# Antibody substitutions at the surface of a Kazal-like domain

The target was a Kazal-like domain-containing protein from Bacteroidota: MNTLYKYLLFSIIVFIGCSENDSDEVCKGPTMEMPCTKEYRPVCGCDGVTYSNDCVAKSEGIINWTEGVCSN

The starting design was an antibody Fv: VH: EVQLEESGPELVRPGTSVKISCKASGYTFTNYFIGWVKQRPGHGFEWIGDILPAIGETTNNEKFRGKAILTADTSSSTAYMQLSSLTSEDSAVYFCARVAQRSNAMDYWGQGTSVTVSS VL: DIVLTQAAFSNPVTLGASASISCRSSKSVVHPGGNNLLYWYLQKPGQSPQLLIYQASNRFSGAPDRFSGSGSGTDFTLRISRVEAEDVGVYYCAQDLSLPATFGGGTKLEIK

In silico complex, binder last:
Amino acid sequence: MNTLYKYLLFSIIVFIGCSENDSDEVCKGPTMEMPCTKEYRPVCGCDGVTYSNDCVAKSEGIINWTEGVCSN
Amino acid sequence: EVQLEESGPELVRPGTSVKISCKASGYTFTNYFIGWVKQRPGHGFEWIGDILPAIGETTNNEKFRGKAILTADTSSSTAYMQLSSLTSEDSAVYFCARVAQRSNAMDYWGQGTSVTVSS
Amino acid sequence: DIVLTQAAFSNPVTLGASASISCRSSKSVVHPGGNNLLYWYLQKPGQSPQLLIYQASNRFSGAPDRFSGSGSGTDFTLRISRVEAEDVGVYYCAQDLSLPATFGGGTKLEIK
Repeated sequence: MNTLYKYLLFSIIVFIGCSENDSDEVCKGPTMEMPCTKEYRPVCGCDGVTYSNDCVAKSEGIINWTEGVCSN
Repeated sequence: EVQLEESGPELVRPGTSVKISCKASGYTFTNYFIGWVKQRPGHGFEWIGDILPAIGETTNNEKFRGKAILTADTSSSTAYMQLSSLTSEDSAVYFCARVAQRSNAMDYWGQGTSVTVSS
Repeated sequence: DIVLTQAAFSNPVTLGASASISCRSSKSVVHPGGNNLLYWYLQKPGQSPQLLIYQASNRFSGAPDRFSGSGSGTDFTLRISRVEAEDVGVYYCAQDLSLPATFGGGTKLEIK
């Protein structure tokens, strides 16, 4: 529990620190050929792009996303 | 009931462009992909691509890169396909269809739009 | 591209008899989750296509219950029990496992 709590907070801090200058470099990995459903359940990728669902985001190499359309 | 109504037949000259419409009704237009397929007499079907109206996301067959452009107008519940630089090879019947969210099947189809490119 | 092969014509069938239509895929159409991403459509004369079967074996709710699909991987069959005159048309298989999505060449059902 205390160790897990520390790792959770540490992970959040490390992620925030990395995302300033390296978010695009860390955010987008290799594309993958993955068959995805056509369900509309949008996610906002760490690259600031809205994808139709998490499977599509993952297929484009996006490693982190939040639920919902990107706010712009 | 789900309906897709395509625009009427087109007789056009080579080198021009044409824009086919596909008006949807009976469901939440923005939440379903609209797929487009080409049928030439005796040659079966070729998948062109699809578009999700809510966000404009497209998936395209590389064979139609530069030939077909897919768009959608959510205010009128209408999907469009523009074909450019028309040649006789573009003479075909073009269908729009709704893509089911879970199965990815094309479950409801428009009536087809005949495009004839005359030299 | 995944090529789907169908014979251009079925054997002619008597009304009320069963018919089978085959589709062979050049590569497996099995999704990593186990589903076969293969579909069957019917185009009746002068009409747009209509969905019959999705994911190899699931009957679309708008399709008559005499249609069934079977097969896995690369070999698929559409079966029509008790063939009716309205079943005349061209039957197409299709896949969407990999881009581009592709269709078979179609099999025309003929009634004696």

The site consisted mainly of the target's Glu33–Tyr40 loop, together with strand residues Thr50 and Tyr51 and the adjoining Ser52. Numbering is sequential along each chain rather than by an antibody scheme. Antibody residues are marked VH or VL, and unmarked residues belong to the target.

All structures and binding changes were computed, not measured in the laboratory. Each variant was built from and compared with the working design, the best obtained up to that point.

## 1. Three substitutions in CDR-H2 and CDR-H3

The first variant combined VH D50N, L52D and N104D; predicted binding was diminished. Originally, VH Asp50 formed a salt bridge with Lys38, VH Leu52 lay against Tyr40 and Ser52, and VH Asn104 hydrogen-bonded to the backbone of Cys36 and Lys38. The variant could not be placed reliably on the target, and any of the three changes might have been responsible.

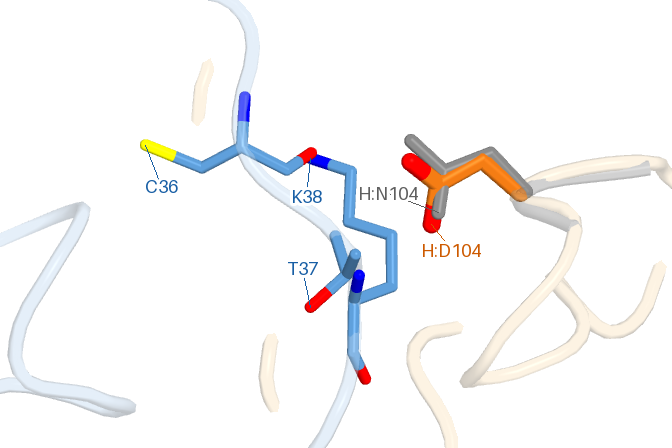
VH N104D is overlaid on the earlier pose near Cys36, Thr37 and Lys38, with the old side chain gray, the new one orange and target residues blue. Here and below, any dashes link polar atoms that lie close in one sampled model; a bond that most other predictions lack is treated as absent in the text.

## 2. Larger side chains across VH

Following VH N31I, L52Y and A100Y, the antibody was predicted to bind far more weakly. VH Asn31 in CDR-H1 and VH Leu52 had both contacted Tyr40, while VH Ala100 in CDR-H3 had only grazed Lys38. Two added aromatic rings may have crowded the interface, but no dependable binding geometry emerged to test this.

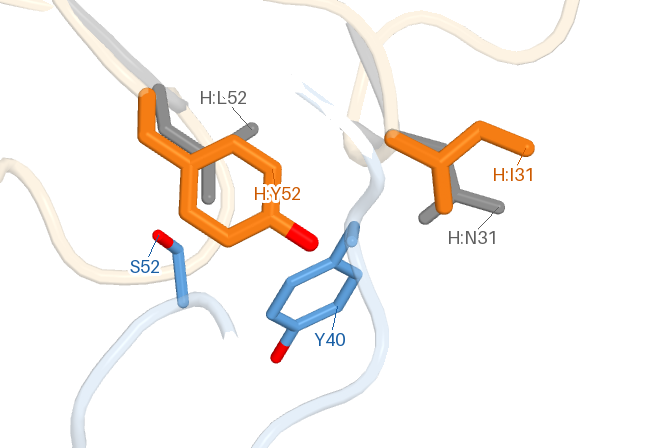
VH L52Y and N31I are overlaid on the earlier pose beside Tyr40 and Ser52.

## 3. Serine in CDR-H3

On its own, VH N104S decreased the predicted affinity. Besides making two backbone hydrogen bonds, the asparagine had rested against Thr37 and Lys38. Serine is polar but shorter, and probably could not reach both backbone partners, although the variant's own placement was uncertain.

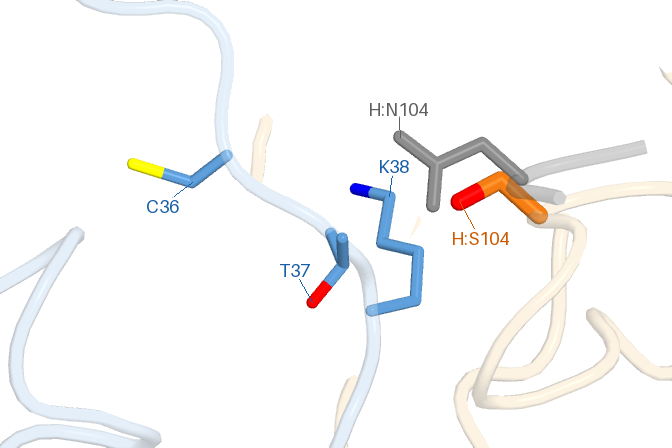
VH N104S is shown with Cys36, Thr37 and Lys38.

## 4. Aspartate at the same position

After VH N104D alone, the antibody was expected to bind more loosely, and its placement was again uncertain. Aspartate has nearly the shape of asparagine but lacks the amide NH₂ that can donate hydrogen bonds to backbone carbonyls. The result suggested that this chemistry mattered more than an extra negative charge near Lys38.

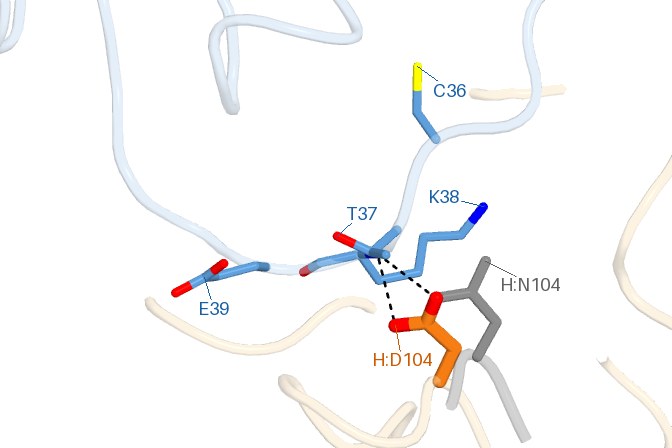
VH N104D is shown with Cys36, Thr37, Lys38 and Glu39.

## 5. A proline in CDR-L3

The next variant carried VL P100R; predicted binding was enhanced. Neither proline nor arginine touched the target consistently, but contacts changed elsewhere. VL Asp96 gained a salt bridge with Lys38, VL Leu97 a backbone hydrogen bond with Cys36, and VL Pro32 a contact with Pro35, while VH Gln101 stopped packing against Lys38. Removing the proline may have let CDR-L3 settle differently. This variant became the working design.

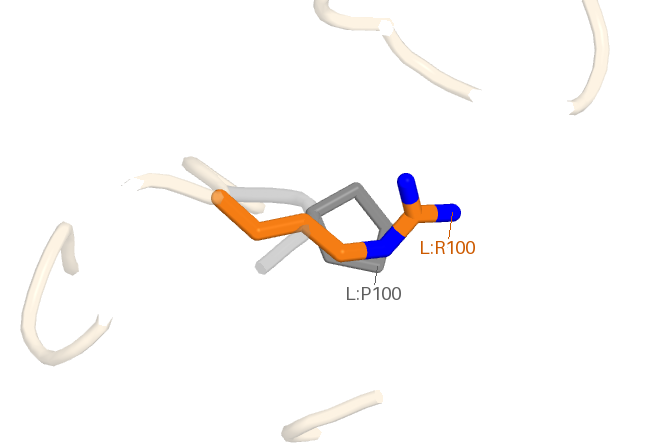
VL P100R is shown with the old binder overlaid on the new pose and no target residue close enough to draw.

## 6. Phenylalanine in CDR-L3

Following VL S98F, the antibody was predicted to bind more strongly. Serine had touched only Glu33, whereas the phenyl ring covered Glu33, Met34 and Pro35. Methionine and proline offer nonpolar surface well suited to an aromatic ring, which apparently outweighed the loss of the hydrogen bond between VL Leu97 and Cys36. The substitution was carried forward.

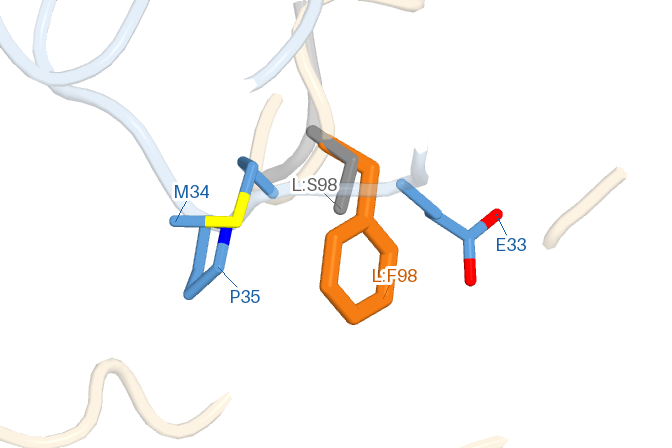
VL S98F is shown with Glu33, Met34 and Pro35.

## 7. Glycine in CDR-L1

Within the light chain, P32G left the predicted affinity about the same. Glycine gave up the contact that VL Pro32 had made with Pro35. That contact seemed dispensable, perhaps because other VL residues also covered Pro35. The working design kept its proline.

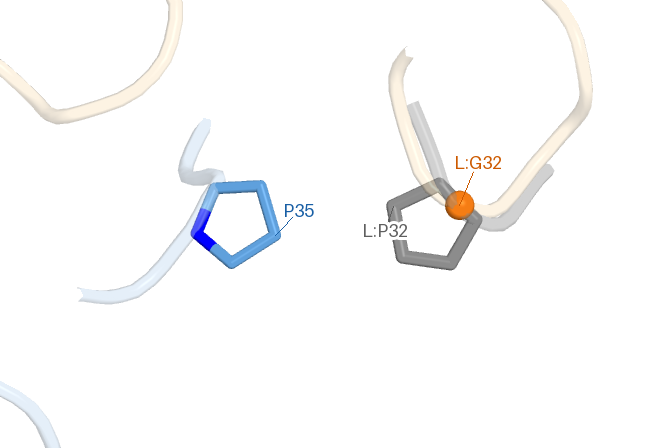
VL P32G is shown with Pro35.

## 8. Phenylalanine in CDR-H2

After VH I55F, the antibody was expected to bind more loosely. Isoleucine had fitted against Tyr40, Thr50, Tyr51 and Ser52. Phenylalanine kept the first two, but exchanged the others for Pro42 and Val69. VH Ala54 also lost Tyr40, although VH Gln101 gained contacts with Lys38 and Tyr40. The compact, branched side chain apparently suited this surface better than a flat ring.

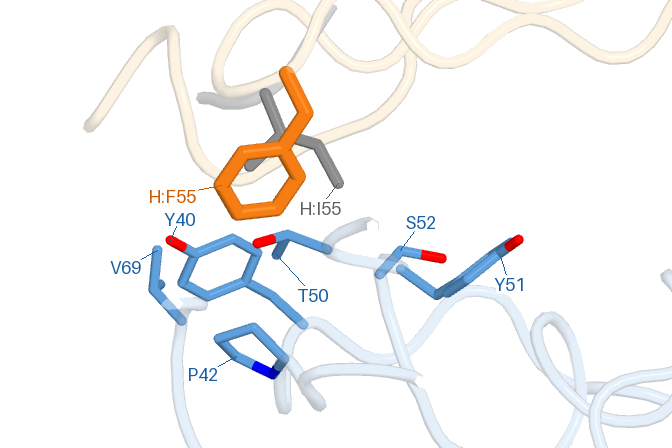
VH I55F is shown with Tyr40, Pro42, Thr50, Tyr51, Ser52 and Val69.

## 9. Substitutions in CDR-H2 and CDR-L3

This variant combined VH D50F and E57S with VL F98G; predicted binding was greatly diminished. VH Phe50 touched Lys38 but could not form a salt bridge. VH Ser57 lost the hydrogen bonds that glutamate had made to the side chain and backbone of Ser52, and VL Gly98 left the Glu33–Pro35 patch. With three interactions removed together, their separate costs were unknown.

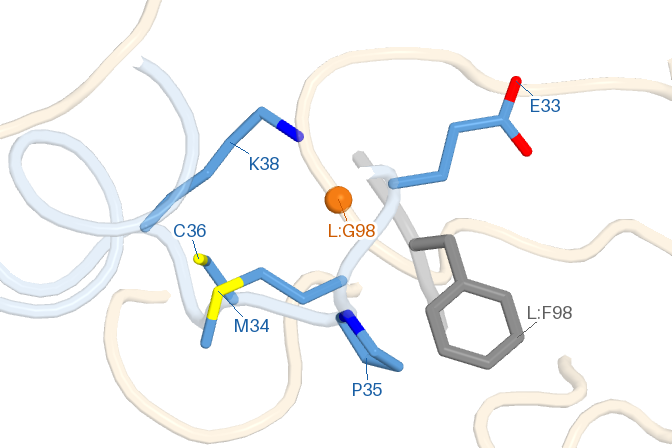
VL F98G is shown with Glu33, Met34, Pro35, Cys36 and Lys38.

## 10. Substitutions in both CDR3 loops

Following VH R102T, VH S103D and VL D96Y, the antibody was predicted to bind more strongly. VH residue 102 only brushed Thr37 before and after, and VH residue 103 made no lasting contact. VL Tyr96 replaced a salt bridge to Lys38 with a hydrogen bond and packing, plausibly because tyrosine can engage both the amino group and the hydrocarbon stem of lysine.

VH Thr59 also gained a hydrogen bond to Lys38, and VH Gln101 gained packing on Lys38 and a bond to the Tyr40 backbone, while VL Leu99 lost contact with Lys38. The two VH substitutions also made CDR-H3 more negative, so the gain could not be assigned to tyrosine alone. All three substitutions entered the working design.

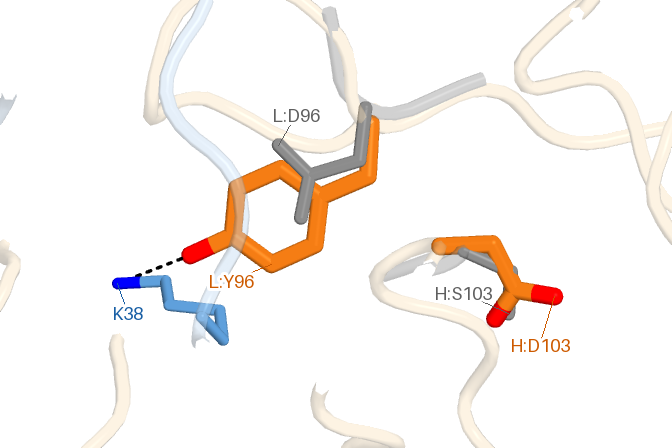
VL D96Y and VH S103D are shown with Lys38.

## 11. Leucine in CDR-L1

Within the light chain, V30L did not appreciably alter the predicted affinity. Neither side chain engaged the target steadily, so the extra methylene group presumably had nothing to contribute. Valine was retained.

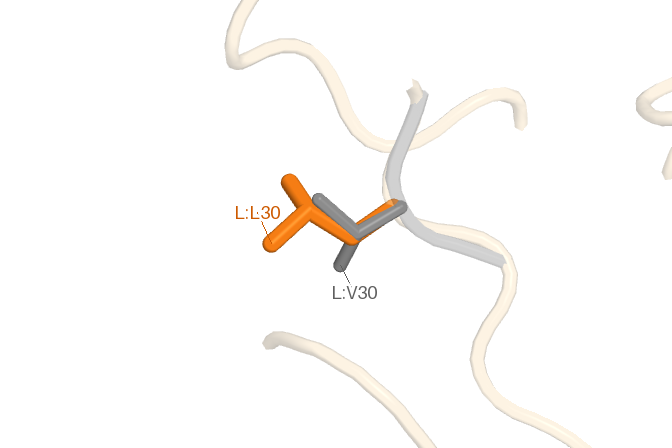
VL V30L is shown with no target residue close enough to draw.

## 12. Leucine in CDR-H3

After VH N104L, the antibody was expected to bind far more loosely. Leucine still lay against Thr37 and Lys38, but its side chain could not hydrogen-bond to the backbone. The bonds from VH Thr59 and VL Tyr96 to Lys38, and from VH Gln101 to Tyr40, also disappeared. Together with the serine and aspartate variants, this suggested that the asparagine amide held the target loop in position for its other partners.

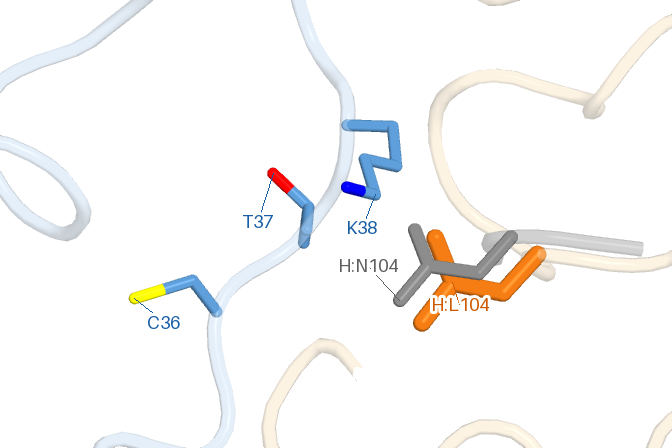
VH N104L is shown with Cys36, Thr37 and Lys38.

## 13. Glutamate in CDR-L3

The next variant carried VL F98E; predicted binding was greatly diminished. The ring's contacts with Glu33, Met34 and Pro35 were lost, and glutamate formed no stable replacements. A carboxylate is a poor match for nonpolar surface, and this one may also have been repelled by Glu33.

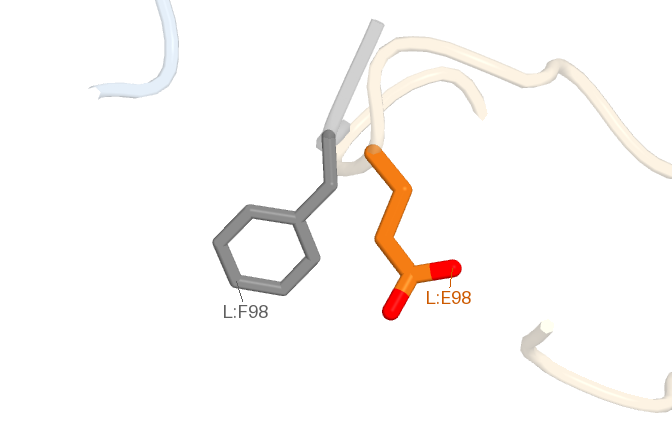
VL F98E is shown with the old binder overlaid on the new pose and no target residue close enough to draw.

## 14. Polar substitutions in CDR-H2

Following VH D50N, E57D and T59D, the antibody was predicted to bind far more weakly. These substitutions neutralized the salt-bridge partner of Lys38, shortened the side chain reaching Ser52, and replaced a hydroxyl bonded to Lys38. Net charge was unchanged, suggesting that the placement of polar groups mattered, but the modelled complex was too uncertain to show which interactions survived.

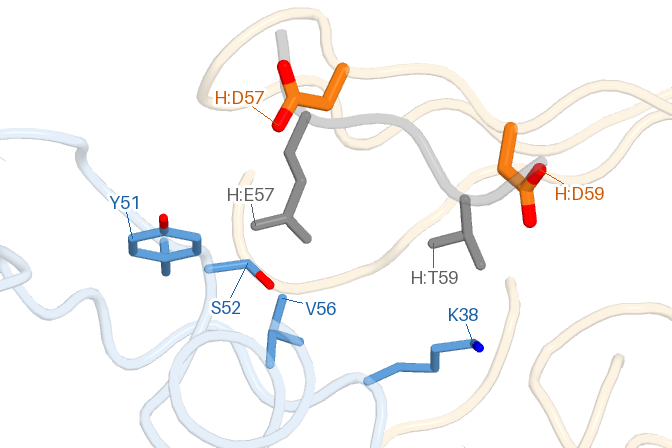
VH E57D and T59D are shown with Lys38, Tyr51, Ser52 and Val56.

## 15. Isoleucine in CDR-H3

Within the heavy chain, Q101I decreased the predicted affinity. Glutamine had paired backbone to backbone with Lys38 and Glu39, packed against both, and hydrogen-bonded to the Tyr40 backbone. Isoleucine retained only the Glu39 interactions. It lacks an amide, and its branching near the main chain may have disturbed the pairing with Lys38.

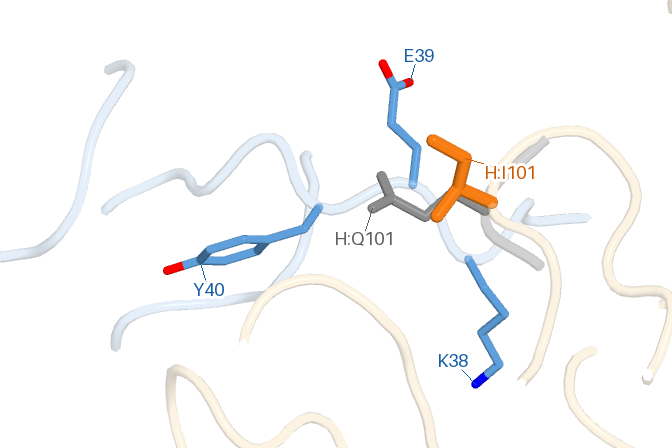
VH Q101I is shown with Lys38, Glu39 and Tyr40.

## 16. Substitutions in three loops

After VH F33L, VH Q101E and VL F98Y, the antibody was expected to bind far more loosely. VH Phe33 in CDR-H1 had rested against Lys38 and Ser52, and leucine offered less surface. VH Glu101 put a negative charge at a position that had adjoined Glu39, and VL Tyr98 added a hydroxyl to the ring that had covered Met34. No reliable complex was obtained, so the cause remained unresolved.

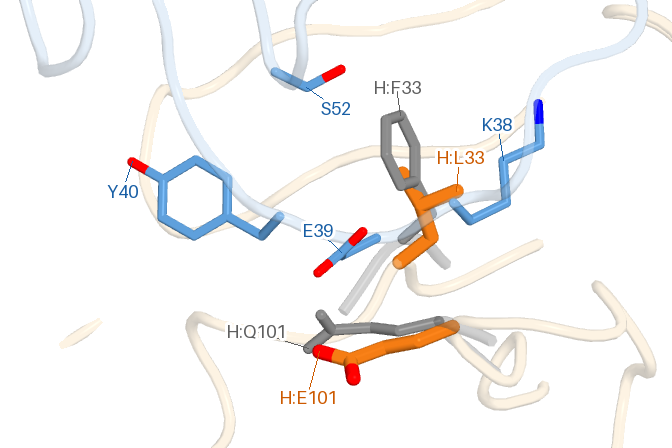
VH Q101E and F33L are shown with Lys38, Glu39, Tyr40 and Ser52.

## 17. Conservative substitutions in both chains

This variant combined VH D50E and T59V with VL F98Y; predicted binding was greatly diminished. VH Glu50 kept the salt bridge, and VL Tyr98 kept the ring's three contacts. VH Val59, lacking a hydroxyl, lost its bond to Lys38. The bonds from VL Tyr96 to Lys38 and VH Gln101 to Tyr40 also vanished. A longer acid or the missing hydroxyl may have disturbed the arrangement around Lys38, but neither was tested alone.

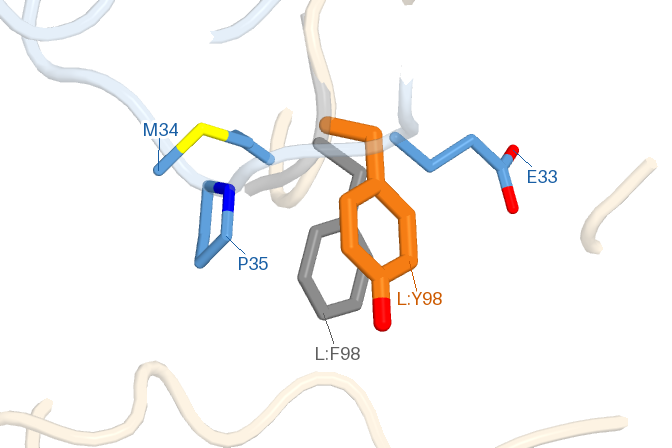
VL F98Y is shown with Glu33, Met34 and Pro35.

## 18. Longer side chains in CDR-H1 and CDR-H3

Following VH F33W, Q101R and N104Q, the antibody was predicted to bind far more weakly. VH Trp33 gained a hydrogen bond to the Lys38 backbone but lost Ser52. VH Arg101 only skimmed Lys38 and Glu39, giving up the backbone pairing. VH Gln104 kept the Lys38 backbone bond but lost that to Cys36. The larger side chains together seemed to fit the loop poorly.

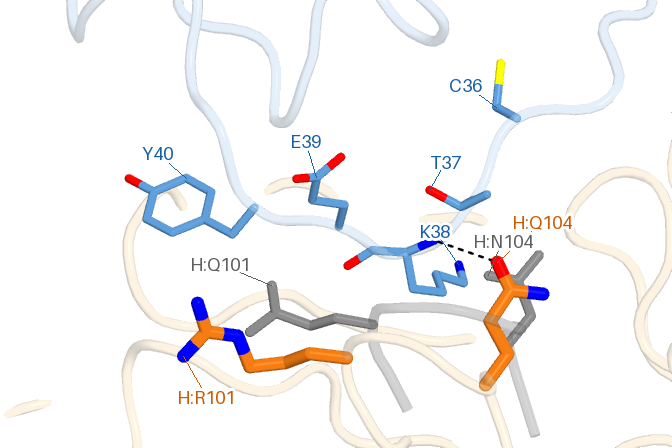
VH N104Q and Q101R are shown with Cys36, Thr37, Lys38, Glu39 and Tyr40.

## The final design and the target's preferences

Variant 10 was the best overall and was predicted to bind far more strongly than the starting design, with a confidently modelled interface. It carried VH R102T and S103D and VL D96Y, S98F and P100R.

Its sequence was: VH: EVQLEESGPELVRPGTSVKISCKASGYTFTNYFIGWVKQRPGHGFEWIGDILPAIGETTNNEKFRGKAILTADTSSSTAYMQLSSLTSEDSAVYFCARVAQTDNAMDYWGQGTSVTVSS VL: DIVLTQAAFSNPVTLGASASISCRSSKSVVHPGGNNLLYWYLQKPGQSPQLLIYQASNRFSGAPDRFSGSGSGTDFTLRISRVEAEDVGVYYCAQYLFLRATFGGGTKLEIK

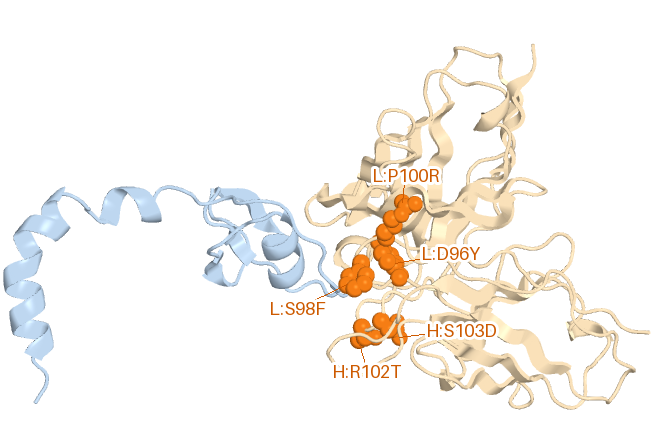
The final complex is shown with the target pale blue, the binder pale orange and side chains that differ from the start as orange spheres.

The predictions favored a close-fitting enclosure for Lys38: an acid at VH 50, hydroxyls at VH 59 and VL 96, and nonpolar packing from VH Phe33 and Val99. Evidence for these choices came from contacts and combined substitutions. Single substitutions gave firmer support to asparagine at VH 104 and glutamine at VH 101, which bonded to the target backbone between Cys36 and Tyr40.

On one side, the Glu33–Pro35 patch favored an aromatic ring at VL 98, with arginine rather than proline nearby at VL 100. On the other, the surface around Tyr40 and Thr50–Ser52 was met by aliphatic VH Leu52 and Ile55, with VH Glu57 hydrogen-bonding to Ser52.

The predictions argued against an acid at VL 98, a ring at VH 55, replacing the amide at VH 101 or 104, and altering several partners of Lys38 at once. VL 30 and 32 tolerated the substitutions tried, without predicted gain.